A nanobody against a YlbF family regulator

A tyrosine on a helix is the most distinctive residue of this binding site, an aromatic ring in the company of two glutamates and a methionine. The target is a YlbF family regulator from a Syntrophomonadaceae bacterium, possibly just one domain of it, and the binder is a 115-residue nanobody. Every structure and outcome here is computed, with no binding measured in the laboratory.

Target sequence: MPLHEKYSSQMEAADQSIRDAIRAAQKAYVALEKAKASQIAYEIQHAEMEYQKAMKQLQAAQQHLPYVSAVQQMHFTQAQQMLQENAPQLQ

Starting nanobody: QVQLQESGGGLVQAGGSLRLSCAVSGIIASSYNMYWYRQAPGKQRELVAIILRNGLILYADSAKGRFTISRDNTKNTVYLQMDNLKPEDTAVYYCNAGRGSDNYWGQGTQVTVSS

A model of the two together, with the target as the first chain:
Amino acid sequence: MPLHEKYSSQMEAADQSIRDAIRAAQKAYVALEKAKASQIAYEIQHAEMEYQKAMKQLQAAQQHLPYVSAVQQMHFTQAQQMLQENAPQLQ
Amino acid sequence: QVQLQESGGGLVQAGGSLRLSCAVSGIIASSYNMYWYRQAPGKQRELVAIILRNGLILYADSAKGRFTISRDNTKNTVYLQMDNLKPEDTAVYYCNAGRGSDNYWGQGTQVTVSS
């Protein structure tokens, strides 16, 4: 595999991991806010599961941060802060 | 004294558009997470749209592609542009400001979409 293609493929994998983690965090946050509004037991349980999944994906993706653009690093940080500020408070 | 005042509701035909406004006083809206919720008679309150204090915008599935939340910091006002309205969108729409334990609600504005 030519070096340029290998480098590009590694950068794409890191970028995809970061994008997937950001999407998971956004999905979890919406699920949390939806459950908070409805107070339906099923939605609360779903939101808690989505939150734990998103936290694990963010943790796993963090190792890729040095290899992605500054813009992607900023989006990742915003996603982490969003979930940290809104850890399950389903009251 | 914190006040959130919704306006812009009304009667509109299906396929039409409305723009809701949430005028905020007593706090700086950009320092809070701002939300739109709606509640139809006999139904649970439903999330519609979110604009976080860091500027991130998120939508519930029912709103994606049709509704747009925005904020004008010079007017301390949050908006909900609603396009391609459907009878299912008929509800009282509420503005909410949240930050930590702070939680402020408006009184709501009625949106009625006729077929």
């Amino acid at each position: 595999m030519p070096l340029h293609e290998k480098y590009s493929s590694q950068m794409e994998a890191a970028d995809q991991s970061i994008r997937d983690a950001i999407r998971a965090a956004q999905k979890a946050y919406v699920a949390l806010e939806k459950a908070k509004a409805s107070q339906i037991a099923y939605e609360i349980q779903h939101a808690e599961m989505e939150y734990q999944k998103a936290m694990k994906q963010l943790q796993a993706a963090q190792q890729h941060l040095p290899y992605v653009s500054a813009v992607q690093q900023m989006h990742f940080t915003q996603a982490q802060q969003m979930l940290q500020e809104n850890a399950p408070q389903l009251q | 004294q914190v006040q959130l005042q919704e306006s812009g509701g009304g009667l509109v035909q299906a396929g039409g558009s409305l723009r809701l406004s949430c005028a905020v006083s007593g706090i700086i809206a950009s320092s809070y997470n701002m939300y739109w919720y709606r509640q139809a008679p006999g139904k649970q309150r439903e999330l519609v749209a979110i604009i976080l204090r860091n500027g991130l915008i998120l939508y519930a599935d029912s709103a994606k592609g049709r509704f747009t939340i925005s904020r004008d910091n010079t007017k301390n006002t949050v908006y909900l542009q609603m396009d391609n309205l459907k009878p299912e969108d008929t509800a009282v729409y509420y503005c909410n400001a949240g930050r930590g334990s702070d939680n402020y609600w408006g009184q709501g504005t009625q949106v009625t979409v006729s077929s």

Residues are numbered sequentially along each chain, without an antibody numbering scheme, and all mutations are in the binder.

In the starting model, the target's Tyr29 takes a hydrogen bond from binder Tyr35 in CDR1, the first of the three binding loops. Ile50, Leu52 and Leu58 of CDR2 also rest against that tyrosine. Binder Tyr35 and Ile50 touch target Glu33, Leu52 and Leu56 lie against target Met82, and Arg53 forms a salt bridge with target Glu85. In the framework, Tyr37 meets target Ala37. This design is the first running best, and each round mutates the running best of the moment.

1. The I50V+L52F+R53N variant is predicted to bind the target less avidly than the running best. It has no reliable modelled position, so its new contacts are unknown. In CDR2, it shortens Ile50 beside target Tyr29 and Glu33, puts a ring in place of Leu52 beside Tyr29 and Met82, and removes the charge that pairs with Glu85. Any of these could be responsible.

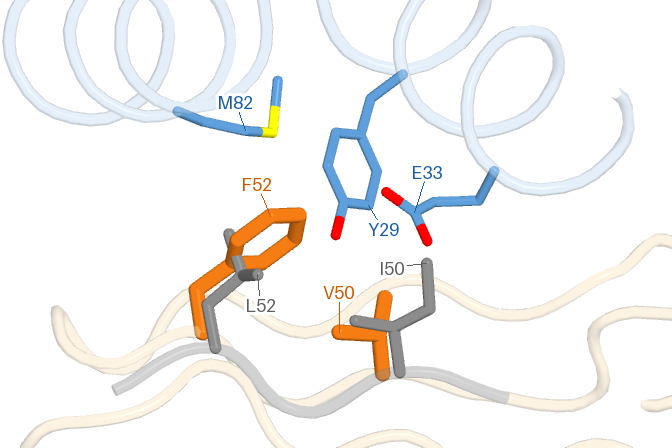
L52F and I50V are shown near target Tyr29, Glu33 and Met82, with old side chains in gray, new ones in orange and target residues in blue. These views use one predicted model apiece and draw its polar contacts as dashes; some don't hold up in repeat predictions, and the text doesn't count them.

2. I50Y leaves the binder's predicted hold on the target far looser than that of the running best. Ile50 fits against target Tyr29 and Glu33, whereas the tyrosine variant cannot be placed with confidence. A long, rigid ring probably needs more room than this spot offers.

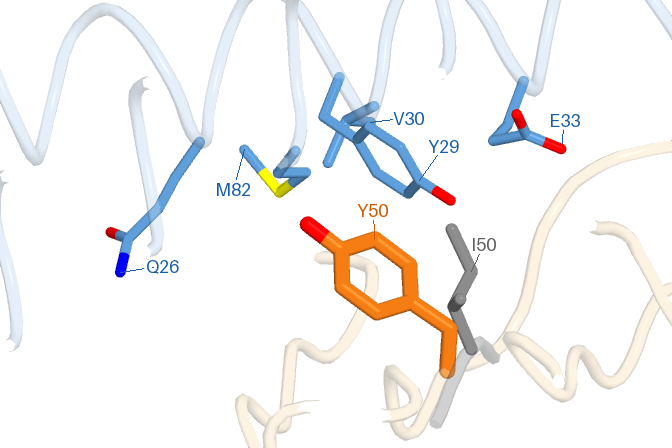
I50Y is shown with target Gln26, Tyr29, Val30, Glu33 and Met82.

3. Were the binder to take on R53P+L56V, the expected result would be a loss of binding. The model finds no dependable arrangement for the complex. Proline cannot replace the arginine's salt bridge to target Glu85 and also constrains the CDR2 backbone, while valine has less reach than the leucine touching Met82. This round cannot separate their effects.

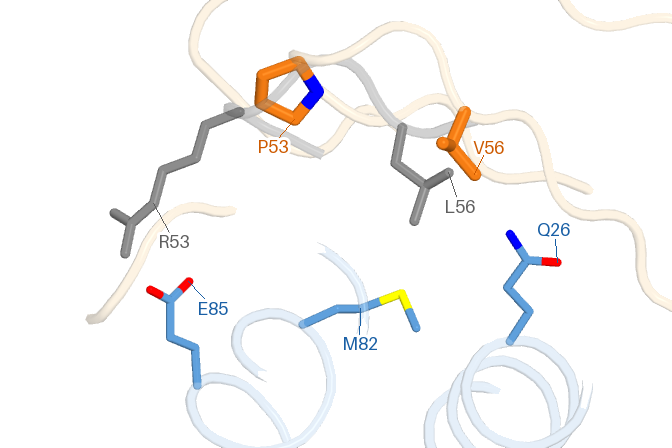
L56V and R53P are shown with target Gln26, Met82 and Glu85.

4. The model says G98K greatly strengthens the interface with the target. Gly98, in CDR3, has no side chain and makes no lasting contact, but lysine forms a salt bridge with target Glu33. The likely explanation is that its long, positively charged side chain supplies a partner for an acid already lying at the interface. G98K is carried forward into the new running best.

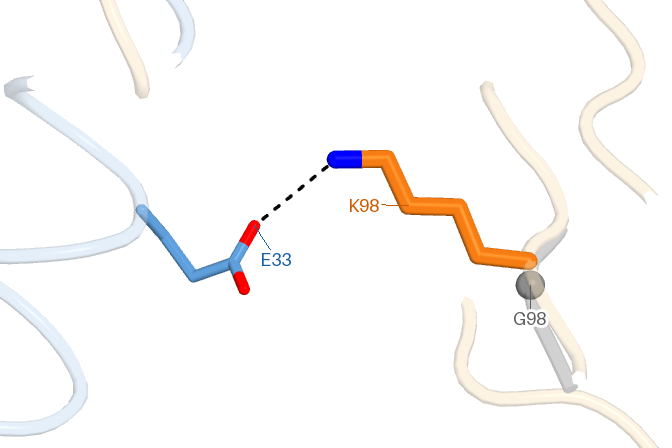
G98K is shown with target Glu33.

5. The L52S variant is likely to bind far less avidly than the running best. Leu52 touches both target Tyr29 and Met82, and with serine the model no longer settles on a binding position. A small, polar side chain is presumably a poor substitute for the hydrocarbon covering these two largely nonpolar groups.

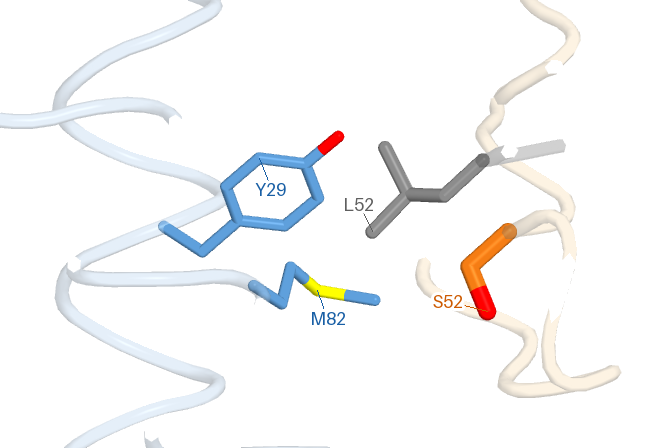
L52S is shown with target Tyr29 and Met82.

6. Y35Q+L56D+L58M leaves the predicted hold much looser, with no trustworthy structure to inspect. Gone are the Tyr35 ring, which bonds to target Tyr29 and leans on Glu33, and the branched Leu58, which covers Gln26, Tyr29 and Val30. Leu56 only grazes target Gln26 and Met82 in the running best, but aspartate would bring a negative charge near that methionine. The blame cannot be divided among the three.

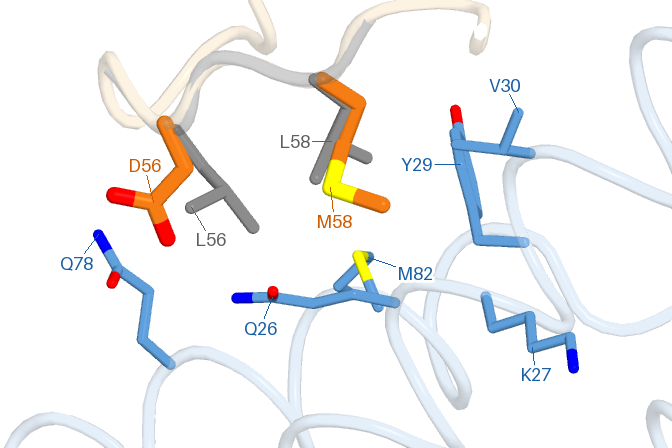
L58M and L56D are laid onto the earlier design's pose, with target Gln26, Lys27, Tyr29, Val30, Gln78 and Met82.

7. Were the binder to take on Y35H, a large loss of binding would be expected. Tyrosine hydrogen-bonds to target Tyr29 and presses against Glu33, while histidine only brushes them. Binder Tyr37 gains a hydrogen bond to Glu33, which evidently does not compensate. Histidine is also aromatic and polar, so the shortfall is probably one of reach.

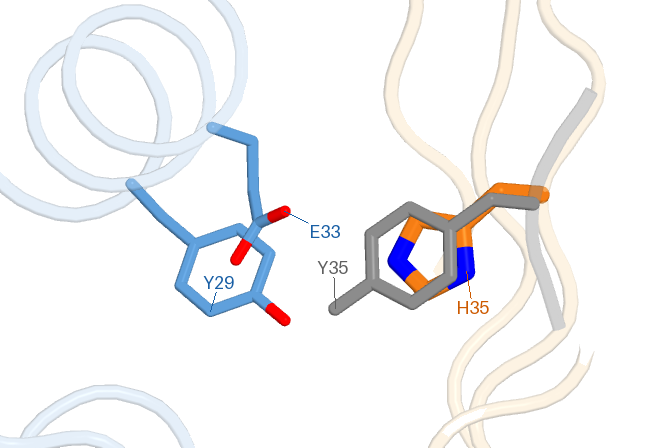
Y35H is shown with target Tyr29 and Glu33.

8. The model says Y35W+L58F severely weakens the interface, leaving the binder's placement uncertain. Both mutations add bulk where the original residues touch target Tyr29, and tryptophan lacks the hydroxyl that Tyr35 offers for hydrogen bonding. Crowding is a plausible cause, though neither mutation is tested alone.

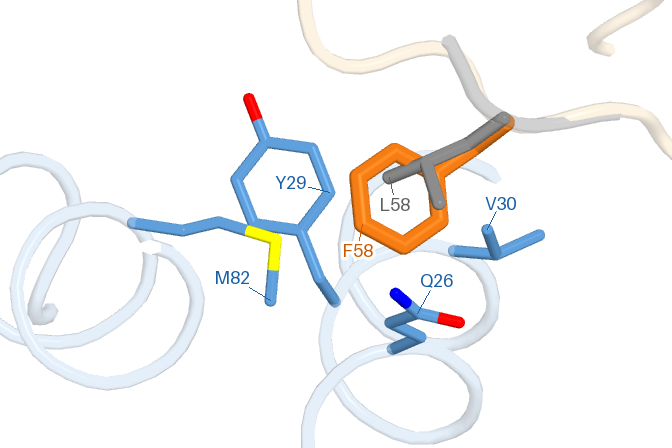
L58F is laid onto the earlier design's pose, with target Gln26, Tyr29, Val30 and Met82.

9. The R53F variant is predicted to bind far less avidly than the running best. Phenylalanine keeps a large side chain in CDR2 but has no charge to pair with target Glu85, and no convincing complex emerges. This single mutation suggests that the Arg53 salt bridge matters even with Lys98 in place.

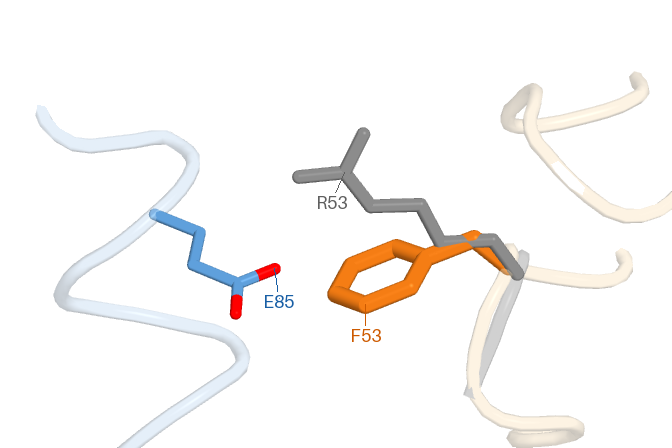
R53F is laid onto the earlier design's pose, with target Glu85.

10. Y35W+L52V+L56F leaves the modelled hold far looser, and the new contacts cannot be read with any assurance. Tryptophan again displaces the tyrosine bonded to target Tyr29, valine shortens the side chain touching Tyr29 and Met82, and phenylalanine enlarges a residue that has only slight contact. All three are hydrophobic, so that property alone seems insufficient here.

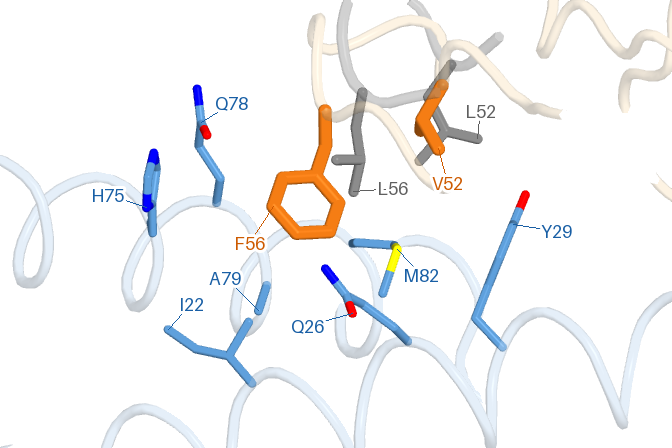
L52V and L56F are shown with target Ile22, Gln26, Tyr29, His75, Gln78, Ala79 and Met82.

11. Were the binder to take on L52T+L58E, the predicted result would be a steep loss of binding. Two leucines flanking target Tyr29 become polar, one of them charged, and the binder has no well-defined position. Burying glutamate against Tyr29 and Val30 would mean stripping away its water, which may add to the cost of shortening residue 52.

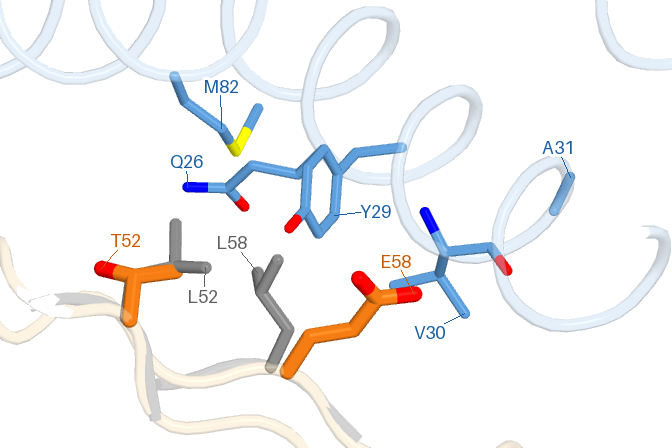
L58E and L52T are laid onto the earlier design's pose, with target Gln26, Tyr29, Val30, Ala31 and Met82.

12. The model says L52A+Y59F weakens the interface. Ala52 still touches target Met82 but loses Tyr29, while residue 59 skims Val30 with or without its hydroxyl. Elsewhere, binder Asn54 gains contact with target Gln78 and Met82 and a hydrogen bond to the Gln78 backbone, and framework Gln44 loses target Ser38. The lost contact with Tyr29 is a reasonable suspect and fits the serine result, though L52A is not isolated.

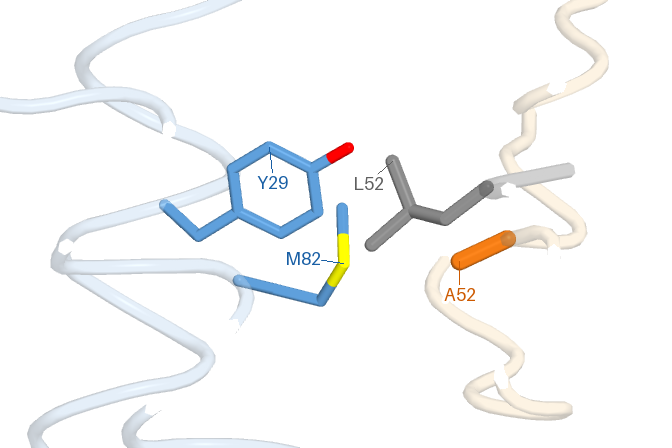
L52A is shown with target Tyr29 and Met82.

13. The L58W+K98H variant is likely to bind much less avidly than the running best. The model cannot place it reliably. Tryptophan may be too large for the leucine's spot on target Gln26, Tyr29 and Val30. Histidine, shorter than lysine and mostly uncharged at neutral pH, is unlikely to preserve the salt bridge to Glu33.

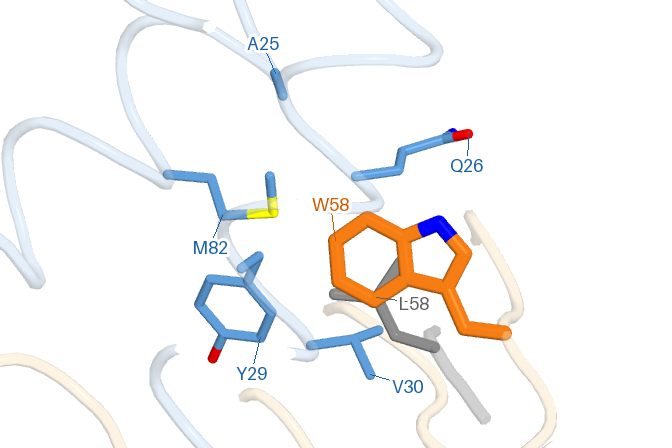
L58W is shown with target Ala25, Gln26, Tyr29, Val30 and Met82.

14. I28T+L56V leaves the predicted hold tighter than that of the running best. Residue 28, in CDR1, has no persistent target contact before or after. Val56 trades the leucine's glancing contacts with target Gln26 and Met82 for a closer one with Gln78. That may help, though the credit belongs to the pair, and it points toward R53P as the likelier liability in round 3. Both mutations join G98K in the running best.

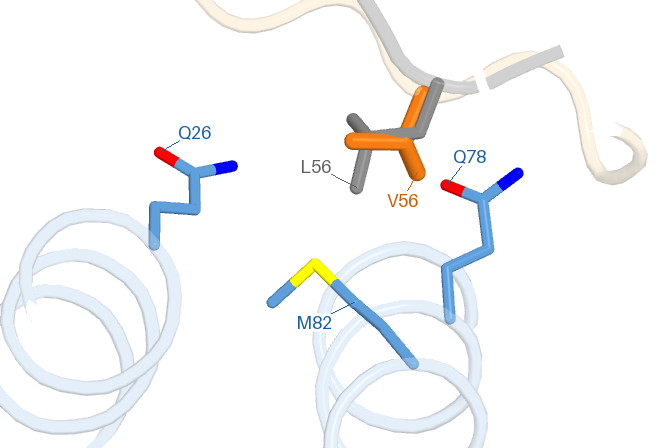
L56V is shown with target Gln26, Gln78 and Met82.

15. Were the binder to take on N33M+N54L+L58S, a large loss of binding would be expected. No credible arrangement is found for this complex. Binder Asn33 only lightly touches target Tyr29 and Glu85, as Asn54 does Gln78 and Gln81, and both become hydrophobic. Serine gives up most of the side chain with which Leu58 covers target Gln26, Tyr29 and Val30, making it a plausible but unproven cause.

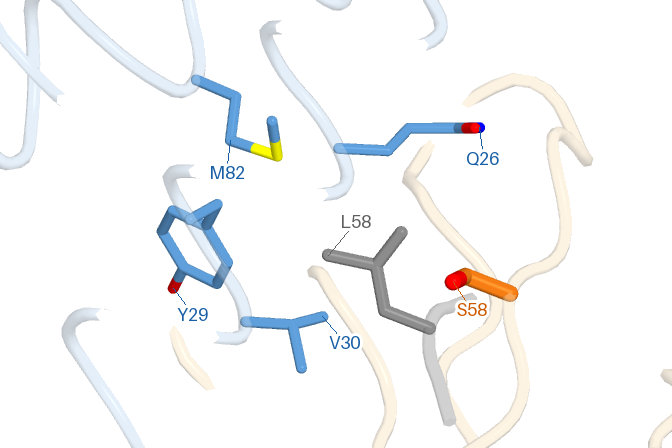
L58S is shown with target Gln26, Tyr29, Val30 and Met82.

16. The model says Y32F+N54S+D102A strengthens the interface. Neither residue 32 in CDR1 nor residue 102 in CDR3 holds a contact with the target before or after. Ser54 keeps a faint touch on target Gln78 and loses the one on Gln81. These contacts do not explain the gain, and all three mutations are carried forward together.

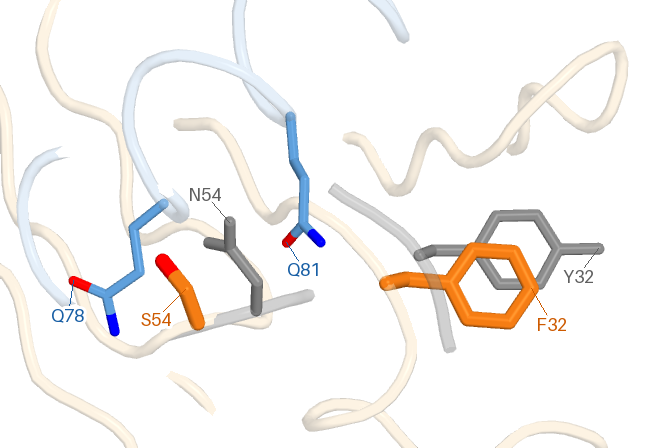
N54S and Y32F are shown with target Gln78 and Gln81.

The best design overall is therefore I28T+Y32F+N54S+L56V+G98K+D102A. It is predicted to bind far better than the starting nanobody, although its modelled interface carries only moderate confidence.

Final nanobody: QVQLQESGGGLVQAGGSLRLSCAVSGITASSFNMYWYRQAPGKQRELVAIILRSGVILYADSAKGRFTISRDNTKNTVYLQMDNLKPEDTAVYYCNAKRGSANYWGQGTQVTVSS

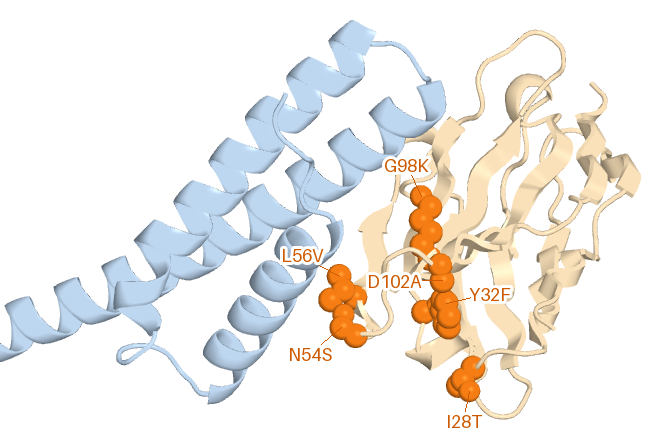
The whole final complex is shown with the target in pale blue, the binder in pale orange and the side chains that differ from the start as orange spheres.

The predictions favor a binder that surrounds target Tyr29 with closely fitting side chains. That means tyrosine at binder position 35 for the hydrogen bond, and medium-sized, branched hydrophobic residues at 50, 52 and 58, with Leu52 also covering target Met82 and Leu58 covering Gln26 and Val30. They also favor a long, positively charged partner for each glutamate: Arg53 for Glu85 and Lys98 for Glu33. The framework adds support, with Tyr37 against target Ala37, Gln44 against Ser38, and Leu47 against Glu33 and Lys34.

The changes to avoid, by these predictions, are a bulky ring at 50, a small polar residue at 52, a shorter ring at 35 and the loss of either positive charge. Every replacement of Leu58 also fares poorly, though always alongside other mutations. Positions 28, 32, 54, 56 and 102, at or beyond the edge of the interface, appear to leave more room for variation.